# Fitting a nanobody to an HTH cro/C1-type protein

The surface this nanobody covers is made of several helices and their adjoining loops, with charged, polar and hydrophobic side chains side by side. It belongs to our target, an HTH cro/C1-type domain-containing protein from Lacticaseibacillus. Every structure and outcome here is a computed prediction, untested by experiment.

Target sequence: MARNPETPQDRENKAIIKQRLNRLLLANHTTQAKLSDDTHIPRSTLTGYFKGTTTPNATNVAKLASFFGVNKGAIDPRYVQTGTTAVDLADDQPAVQYQGQPLSRAELQLVRRVLEKARQ

Starting nanobody: QVQLQESGGGLVQAGGSLRLSCAASGTTFGINAMGWYRQAPGKERELVASINRAGYTIYADSVKGRFTISRDNAKNTVYLQMNSLKPEDTAVYYCAVSVLSVGYGVDFTIYWGQGTQVTVSS

The two are predicted to dock like this:
């Protein structure tokens, strides 16, 4: 046997990545050609992602996330943290992100003040 | 919902400059790409320039080197500096803002300004 067959999860991941990348192109008013030029990902490689025939490697997921200004999990479900425990924003260093970036201490304090005001 | 307030259009001589502004207000947390489209009489609306939250820019070939897009994320405002204006740049310019909904999938809504007239006389 030359290689393992594709699993149902592999097919689902490819389909999700395909959908998300195509929607991000539209939302960002860009093209695969521009994306290739700016990320230095070859156009043939991107074609595979956008047709759902291949999945990006870790380097290319990071490049795509950086280009679109979103976190990796917004592109590739393999990068979504699957923890079942709620994050408490009152914790000293909560593990939270906004659009792929951790909150700074100042940003977290601002969010806390808004929530405290709303809960009066 | 996002409200857009455009300003900066008008009449200018060829070779002149204008600066368009578009301020977004309301529910702005999901704003990603901000930019400008234009539509001349009898022509289809076309992308002029856009800039996403990460700072990557796109320009139509016809405006490269003459127009510069920038944004102020604190004010949720996008600017289009238009230099070396030509009569061919005459159009209604529409602000466009993409608001992303990013949970377990990517969704988006595009909000449009009402448009501002730019007229470049020869």
């Amino acid at each position: 046997m030359a290689r393992n067959p594709e699993t149902p999860q592999d097919r689902e991941n490819k389909a999700i990545i395909k959908q998300r990348l195509n929607r991000l192109l539209l939302a960002n008013h860009t093209t695969q050609a521009k994306l290739s030029d700016d990320t230095h990902i070859p156009r043939s490689t991107l074609t595979g992602y956008f047709k759902g025939t291949t999945t990006p490697n870790a380097t290319n997921v990071a490049k795509l996330a950086s280009f679109f200004g979103v976190n990796k999990g917004a592109i590739d479900p393999r990068y979504v943290q699957t923890g079942t425990t709620a994050v408490d924003l009152a914790d000293d260093q909560p593990a939270v992100q906004y659009q792929g970036q951790p909150l700074s201490r100042a940003e977290l304090q601002l969010v806390r003040r808004v929530l405290e005001k709303a809960r009066q | 919902q996002v409200q857009l307030q455009e300003s900066g259009g008008g009449l200018v001589q060829a070779g002149g400059s204008l600066r368009l502004s578009c301020a977004a207000s309301g529910t702005t947390f999901g704003i990603n790409a901000m930019g400008w489209y234009r539509q001349a009489p009898g022509k289809e609306r076309e992308l002029v320039a856009s800039i996403n939250r990460a700072g990557y820019t796109i320009y139509a070939d016809s405006v490269k080197g003459r127009f510069t897009i920038s944004r102020d994320n604190a004010k949720n405002t996008v600017y289009l500096q238009m230099n070396s204006l030509k009569p061919e740049d005459t159009a209604v310019y529409y602000c466009a803002v993409s608001v992303l909904s990013v949970g377990y999938g990517v969704d988006f809504t595009i909000y449009w300004g009402q448009g501002t007239q730019v007229t470049v006389s020869s």

Numbering is sequential along each chain, not an antibody scheme. At the start, the binder's CDR3 loop lies along the target helix bearing Arg20, Arg23 and Ala27. CDR1 and CDR2 reach target Asn28, Lys34 and the stretch from Phe67 to Gly69, while the framework meets target His29. Each trial makes its substitutions in the binder, starting from the best design so far.

## Trial 1: Y56Q

Problem: Tyr56 in CDR2 rests against target Asp38 and Phe67. Does Y56Q weaken or strengthen the predicted grip?

Solution: Neither, it is essentially unchanged, and Tyr56 stays. In a shifted pose, glutamine keeps the contact with target Phe67 but not Asp38, suggesting that the ring is dispensable.

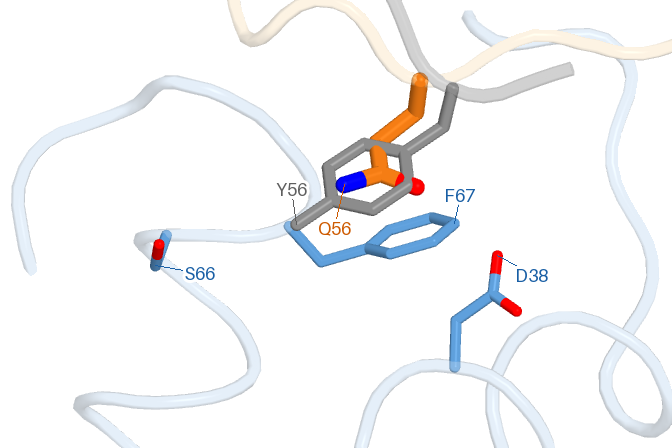
Y56Q, with the old side chain in gray, the new in orange, and target Asp38, Ser66 and Phe67 in blue. Here and below, any dashes link polar atoms that lie close in one sampled model; the text follows the consensus of the predictions, so the two can differ.

## Trial 2: S50L and F108I

Problem: Ser50 in CDR2 touches target His29, and Phe108 in CDR3 covers target Arg23, Leu26 and Ala27. Does this variant lose predicted affinity?

Solution: Yes, predicted affinity is lost, and both substitutions are dropped. No reliable pose emerges, and neither change can be blamed alone.

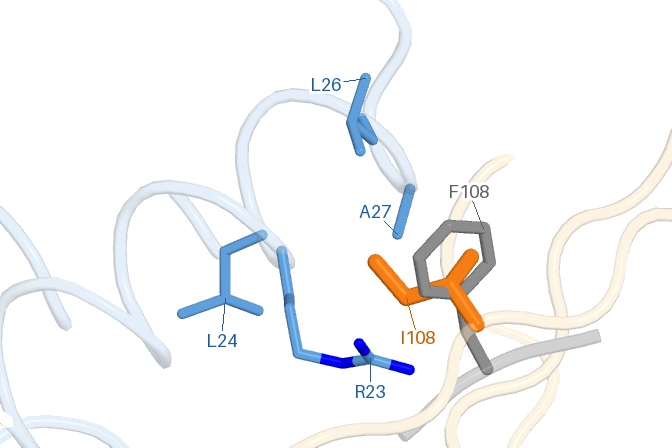
F108I, overlaid on the earlier pose, beside target Arg23, Leu24, Leu26 and Ala27.

## Trial 3: I110T

Problem: Ile110 in CDR3 only grazes target His29. Would switching to I110T improve our binder?

Solution: Yes, it is a predicted improvement, and I110T is carried forward. Threonine makes no steady target contact, and binder Ala33 leaves target Asn28, so the contacts do not explain the gain.

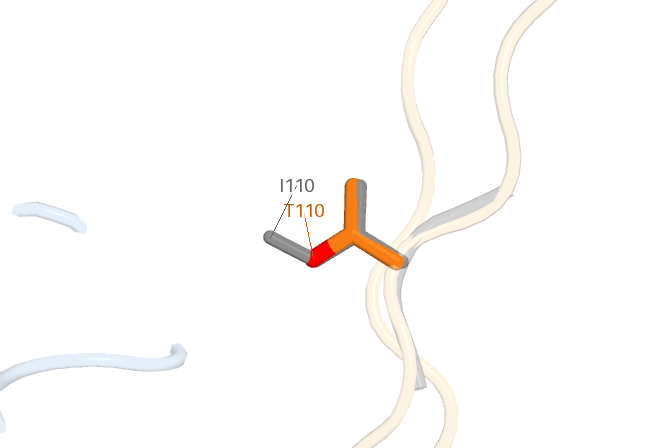
I110T, with the old binder overlaid on the new pose and no target residue near enough to draw.

## Trial 4: F108Y

Problem: Binder Phe108 lies across target Arg23, Leu26 and Ala27. Does F108Y enhance predicted affinity over the best design so far?

Solution: No, it is diminished, so Phe108 stays. The pose shifts, tyrosine keeps only target Leu26 and Ala27, and binder Val102 leaves target Ala74. The added hydroxyl may be hard to accommodate in this arrangement.

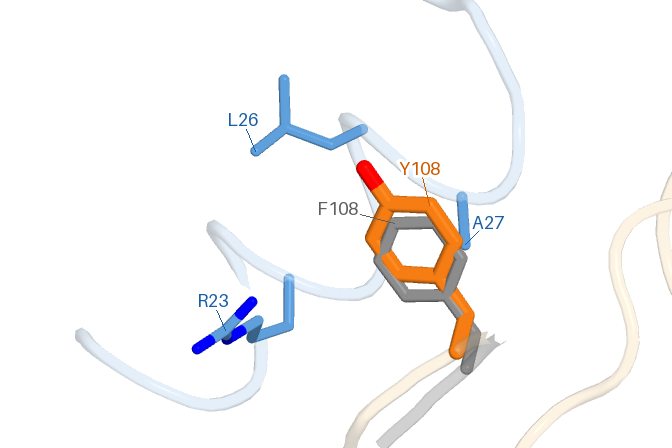
F108Y in the new pose, with target Arg23, Leu26 and Ala27.

## Trial 5: R53I

Problem: Arg53 in CDR2 now just brushes target Gly69. Does R53I loosen or tighten the modelled grip?

Solution: It tightens it, and R53I is kept. Isoleucine settles against target Gly69. Glycine leaves its backbone exposed, which may suit a compact hydrophobic neighbor better than a long, flexible, charged one.

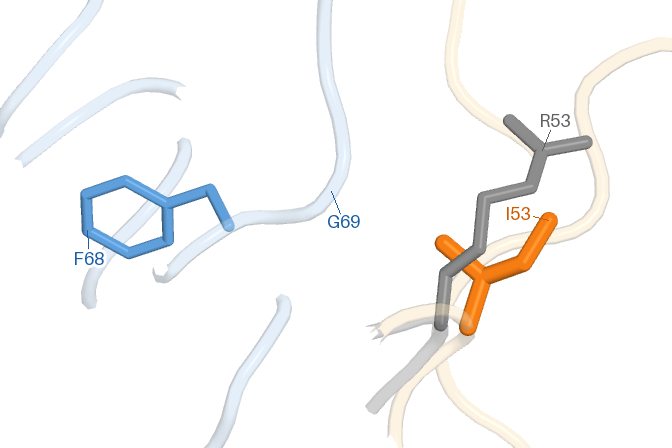
R53I beside target Phe68 and Gly69.

## Trial 6: S50T

Problem: Binder Ser50 sits against target His29. Does the S50T variant lose predicted affinity?

Solution: Yes, a great deal, and serine stays. The binder can no longer be placed with confidence. Threonine adds just a methyl group, so space here is probably tight, which also fits the earlier result with leucine.

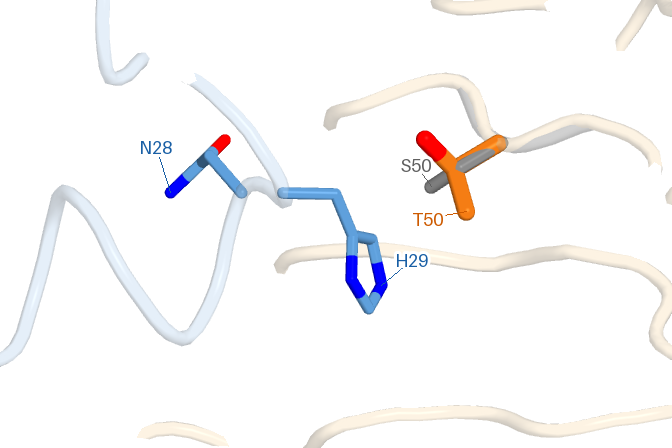
S50T, overlaid on the earlier pose, near target Asn28 and His29.

## Trial 7: A54M and F108L

Problem: Ala54 in CDR2 skims target Ser66, Phe67 and Gly69, while binder Phe108 covers target Arg23, Leu26 and Ala27. Would adopting both substitutions improve the design?

Solution: No, the prediction is a large setback, and neither is kept. In a shifted pose, methionine meets target Gly69 and binder Ile53 loses it, while leucine retains only target Ala27. Lost ring coverage may outweigh new CDR3 contacts elsewhere, but the two substitutions cannot be separated.

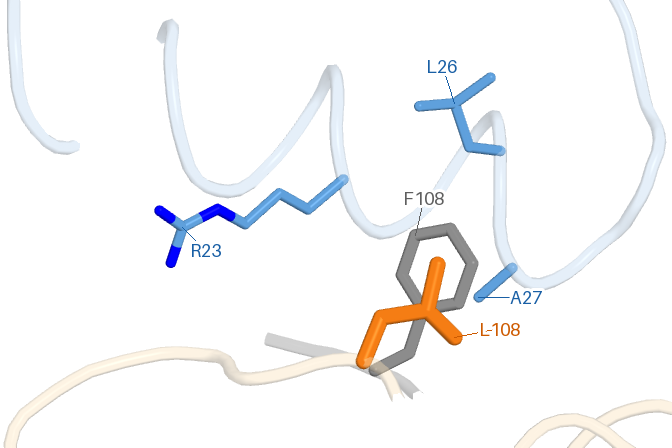
F108L in the new pose, with target Arg23, Leu26 and Ala27.

## Trial 8: N32H

Problem: Asn32 in CDR1 hydrogen-bonds to the backbone of target Phe68. Does N32H show enhanced predicted affinity?

Solution: No, it is comparable, and Asn32 stays. Histidine instead touches and hydrogen-bonds to target Asn28, perhaps offsetting packing lost elsewhere at target Leu24, Thr30 and Asp38.

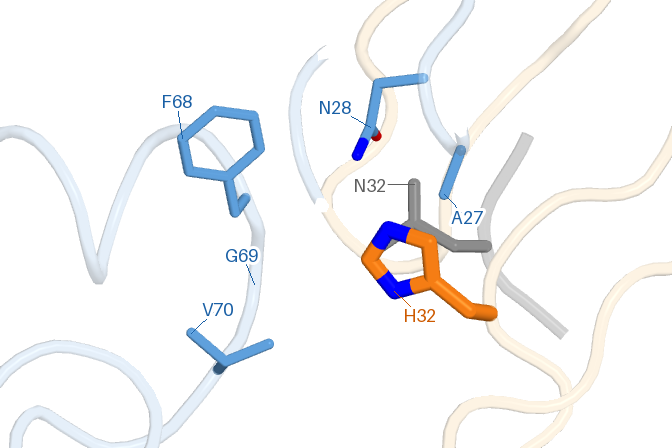
N32H among target Ala27, Asn28, Phe68, Gly69 and Val70.

## Trial 9: I53L and I58K

Problem: In CDR2, Ile53 contacts target Gly69, and Ile58 rests on target His29 and Thr30. Do these substitutions weaken or strengthen the predicted grip?

Solution: They weaken it greatly and are discarded. No dependable pose remains. The altered branching at 53, the new charge at 58, or both could be responsible.

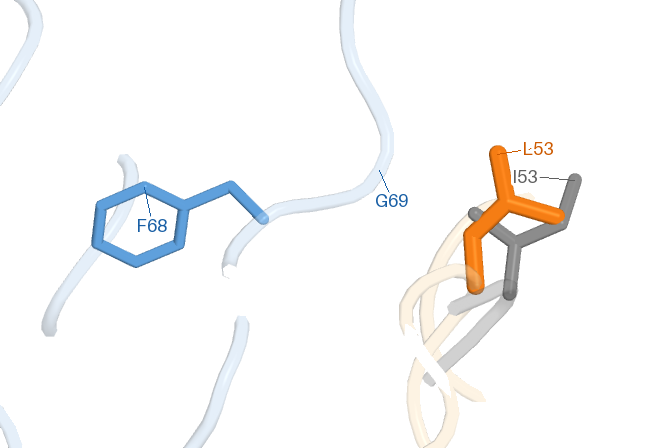
I53L, overlaid on the earlier pose, beside target Phe68 and Gly69.

## Trial 10: I58P

Problem: Binder Ile58 leans on target His29 and Thr30. Does I58P cost predicted affinity?

Solution: Yes, the loss is large, and Ile58 stays. The binder's placement becomes uncertain. Proline restricts the backbone and lacks an amide hydrogen, so it may distort the strand at the end of CDR2.

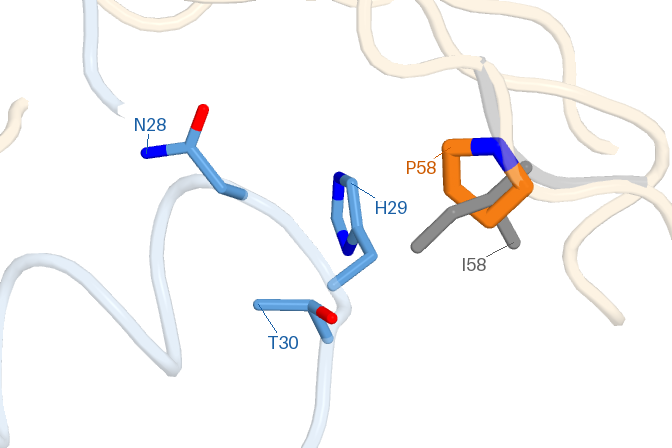
I58P, overlaid on the earlier pose, near target Asn28, His29 and Thr30.

## Trial 11: S50D and Y56G

Problem: Binder Ser50 touches target His29. Binder Tyr56 now hydrogen-bonds to target Thr30 while contacting Asp38 and Phe67. Would trading the best design so far for this variant help?

Solution: No, it is a major predicted setback, and the pair is dropped. There is no trustworthy pose to inspect. Aspartate may force charge into a tight space, and glycine removes a whole side chain; either could matter.

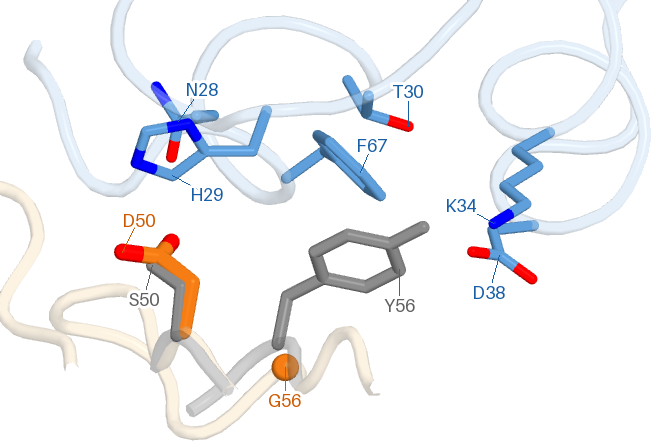
S50D and Y56G, overlaid on the earlier pose, with target residues including His29, Thr30, Asp38 and Phe67.

## Trial 12: V102H

Problem: Val102 in CDR3 nestles against target Ala74. Does V102H enhance computed affinity?

Solution: No, it is sharply diminished, and valine stays. Histidine finds no steady partner, the pose shifts, and neighboring CDR3 residues lose contacts with target Glu12, Arg20 and Leu24. A larger, more polar side chain seems to unsettle the loop.

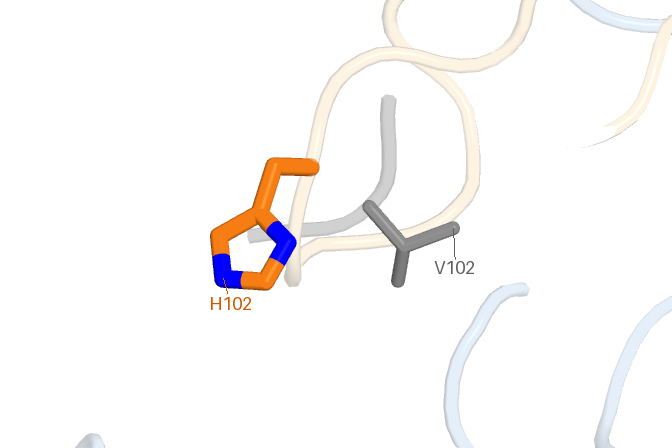
V102H in the new pose, with no target residue near enough to draw.

## Trial 13: V106P and F108Y

Problem: Val106 in CDR3 contacts target Arg20, Arg23 and Leu24, and its backbone hydrogen-bonds to target Gln19. Binder Phe108 covers target Arg23, Leu26 and Ala27. Does this pair weaken or strengthen the modelled grip?

Solution: It weakens it severely and is not kept. No convincing pose is found. Proline could disrupt the backbone bond, although F108Y was already unfavorable alone.

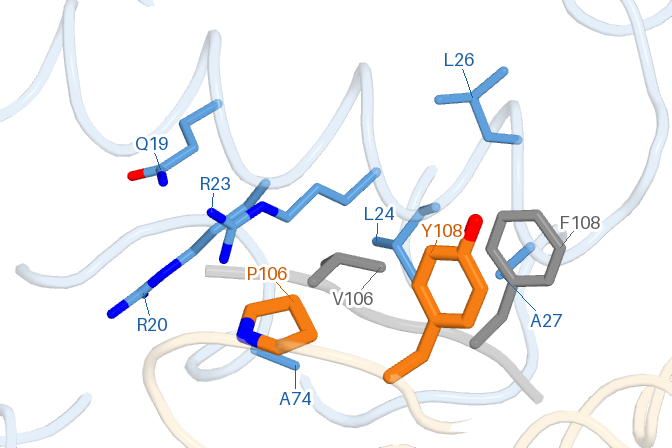
V106P and F108Y with target residues including Gln19, Arg20, Arg23, Leu24 and Ala27.

## Trial 14: V106L

Problem: Binder Val106 sits among target Arg20, Arg23 and Leu24, with its backbone bonded to Gln19. Does V106L lose predicted affinity?

Solution: Yes, heavily, so valine stays. Leucine still touches target Arg20 and Leu24, but the pose shifts and the backbone bond moves to target Arg23. Binder Val102 loses target Ala74, and binder Gly103 its bond to target Arg20. The longer side chain probably pushes the loop out of place.

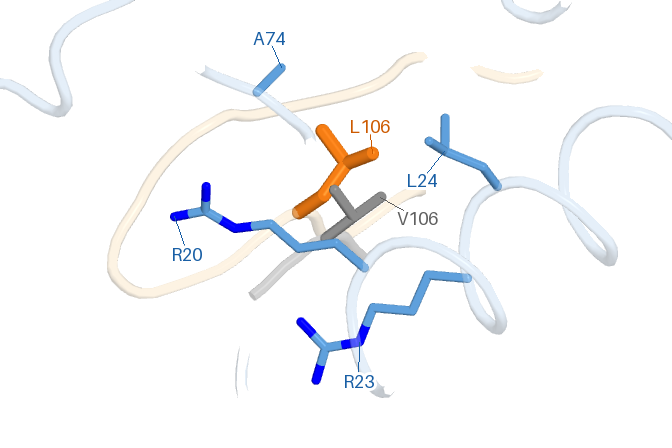
V106L in the new pose, with target Arg20, Arg23, Leu24 and Ala74.

## Trial 15: Y104F

Problem: Tyr104 in CDR3 lies against target Glu12 and Ile16, hydrogen-bonding to Glu12 and, through its backbone, to target Arg20. Would switching to Y104F improve our binder?

Solution: No, it is a predicted setback, and tyrosine stays. Of those contacts, phenylalanine keeps only the backbone bond. The hydroxyl likely holds the ring in place by bonding to the glutamate.

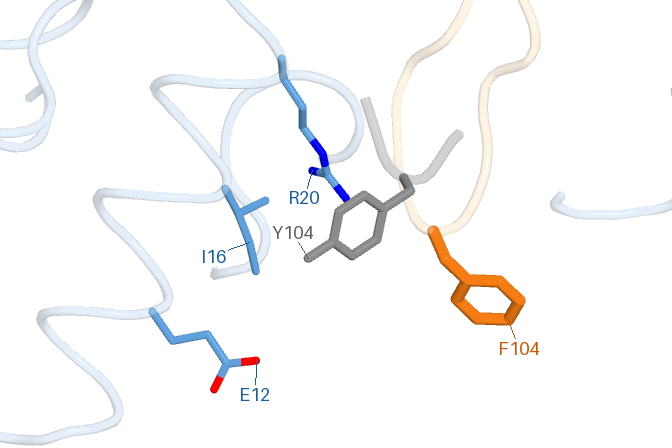
Y104F beside target Glu12, Ile16 and Arg20.

## Trial 16: I58Y and F108Y

Problem: Binder Ile58 rests on target His29 and Thr30, and binder Phe108 on target Arg23, Leu26 and Ala27. Does this variant show enhanced predicted affinity over the best design so far?

Solution: Yes, it is enhanced, and both substitutions are carried forward. The pose shifts: Tyr58 reaches target Thr31 and Lys34, while Tyr108 keeps the old ring's partners. Binder Ser50 gains a hydrogen bond to the target His29 backbone, and binder Ala33 and Ser98 regain packing, though binder Ile53, Gly103 and Tyr104 lose contacts. Since F108Y alone hurt an earlier design, Tyr58 may allow a pose that accommodates it, but I58Y is untested alone.

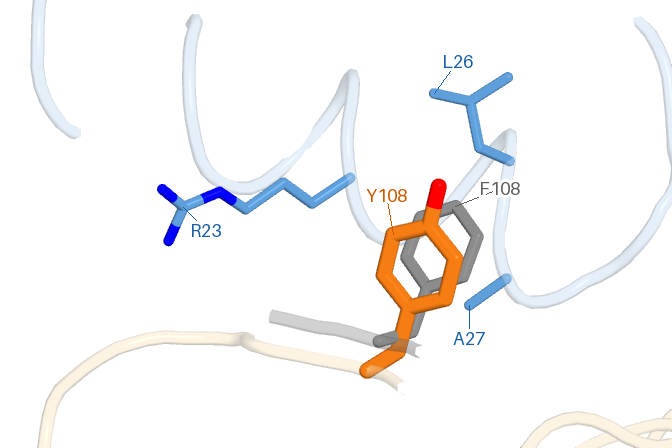
F108Y in the new pose, with target Arg23, Leu26 and Ala27.

## Trial 17: A33I

Problem: Ala33 in CDR1 touches target Asn28. Does A33I weaken or strengthen the predicted grip?

Solution: Neither, it is about the same, and alanine stays. In a shifted pose, isoleucine also reaches target Ala27, and other contacts form at target Thr30 and Gly69. However, binder Tyr37 loses target His29, so gains and losses may cancel.

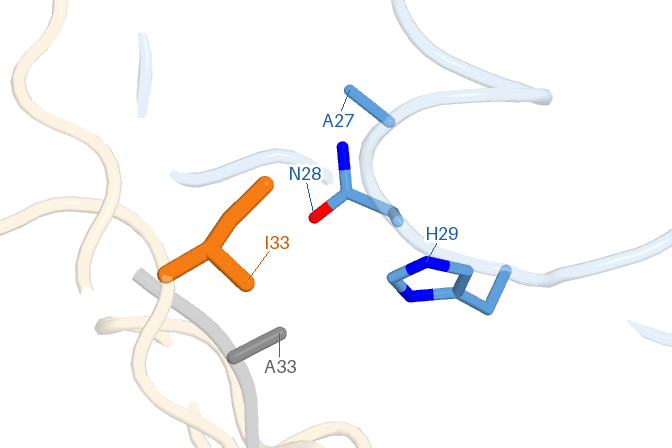
A33I in the new pose, with target Ala27, Asn28 and His29.

## What this target wants from a binder

The best design overall carries R53I, I58Y, F108Y and I110T. It is predicted to bind far better than the start, with a confidently modelled interface.

Final sequence: QVQLQESGGGLVQAGGSLRLSCAASGTTFGINAMGWYRQAPGKERELVASINIAGYTYYADSVKGRFTISRDNAKNTVYLQMNSLKPEDTAVYYCAVSVLSVGYGVDYTTYWGQGTQVTVSS

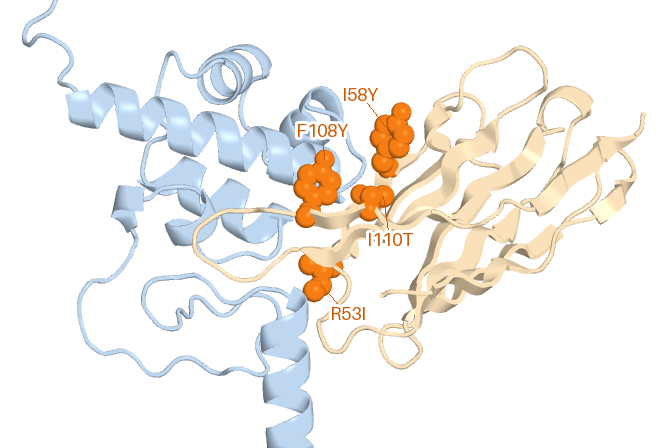
The final complex, with the target pale blue, the binder pale orange and the changed side chains as orange spheres.

Around target Asn28 and His29, the interface rests on binder Tyr37, Leu47, Ser50, Asn52 and Ser98. The predictions favor a small serine at 50, where even threonine is costly. Along the target helix from Arg20 to Ala27, they favor a compact valine at binder position 106 and an aromatic ring at 108, flanking the salt bridge from binder Asp107 to target Arg23. Tyrosine at 108 is favored only alongside tyrosine at 58, which reaches target Thr31 and Lys34.

The predictions also prefer binder Ile53, Val102, Tyr104 and Thr110 where they are tested, although none makes a steady contact in the final pose. Binder positions 32, 33 and 56 each tolerate a different side chain without gain. The substitutions to avoid, as modelled, are proline at 58, extra bulk at 50, 102 or 106, and probably aliphatic replacements at 108, though those appear only in pairs.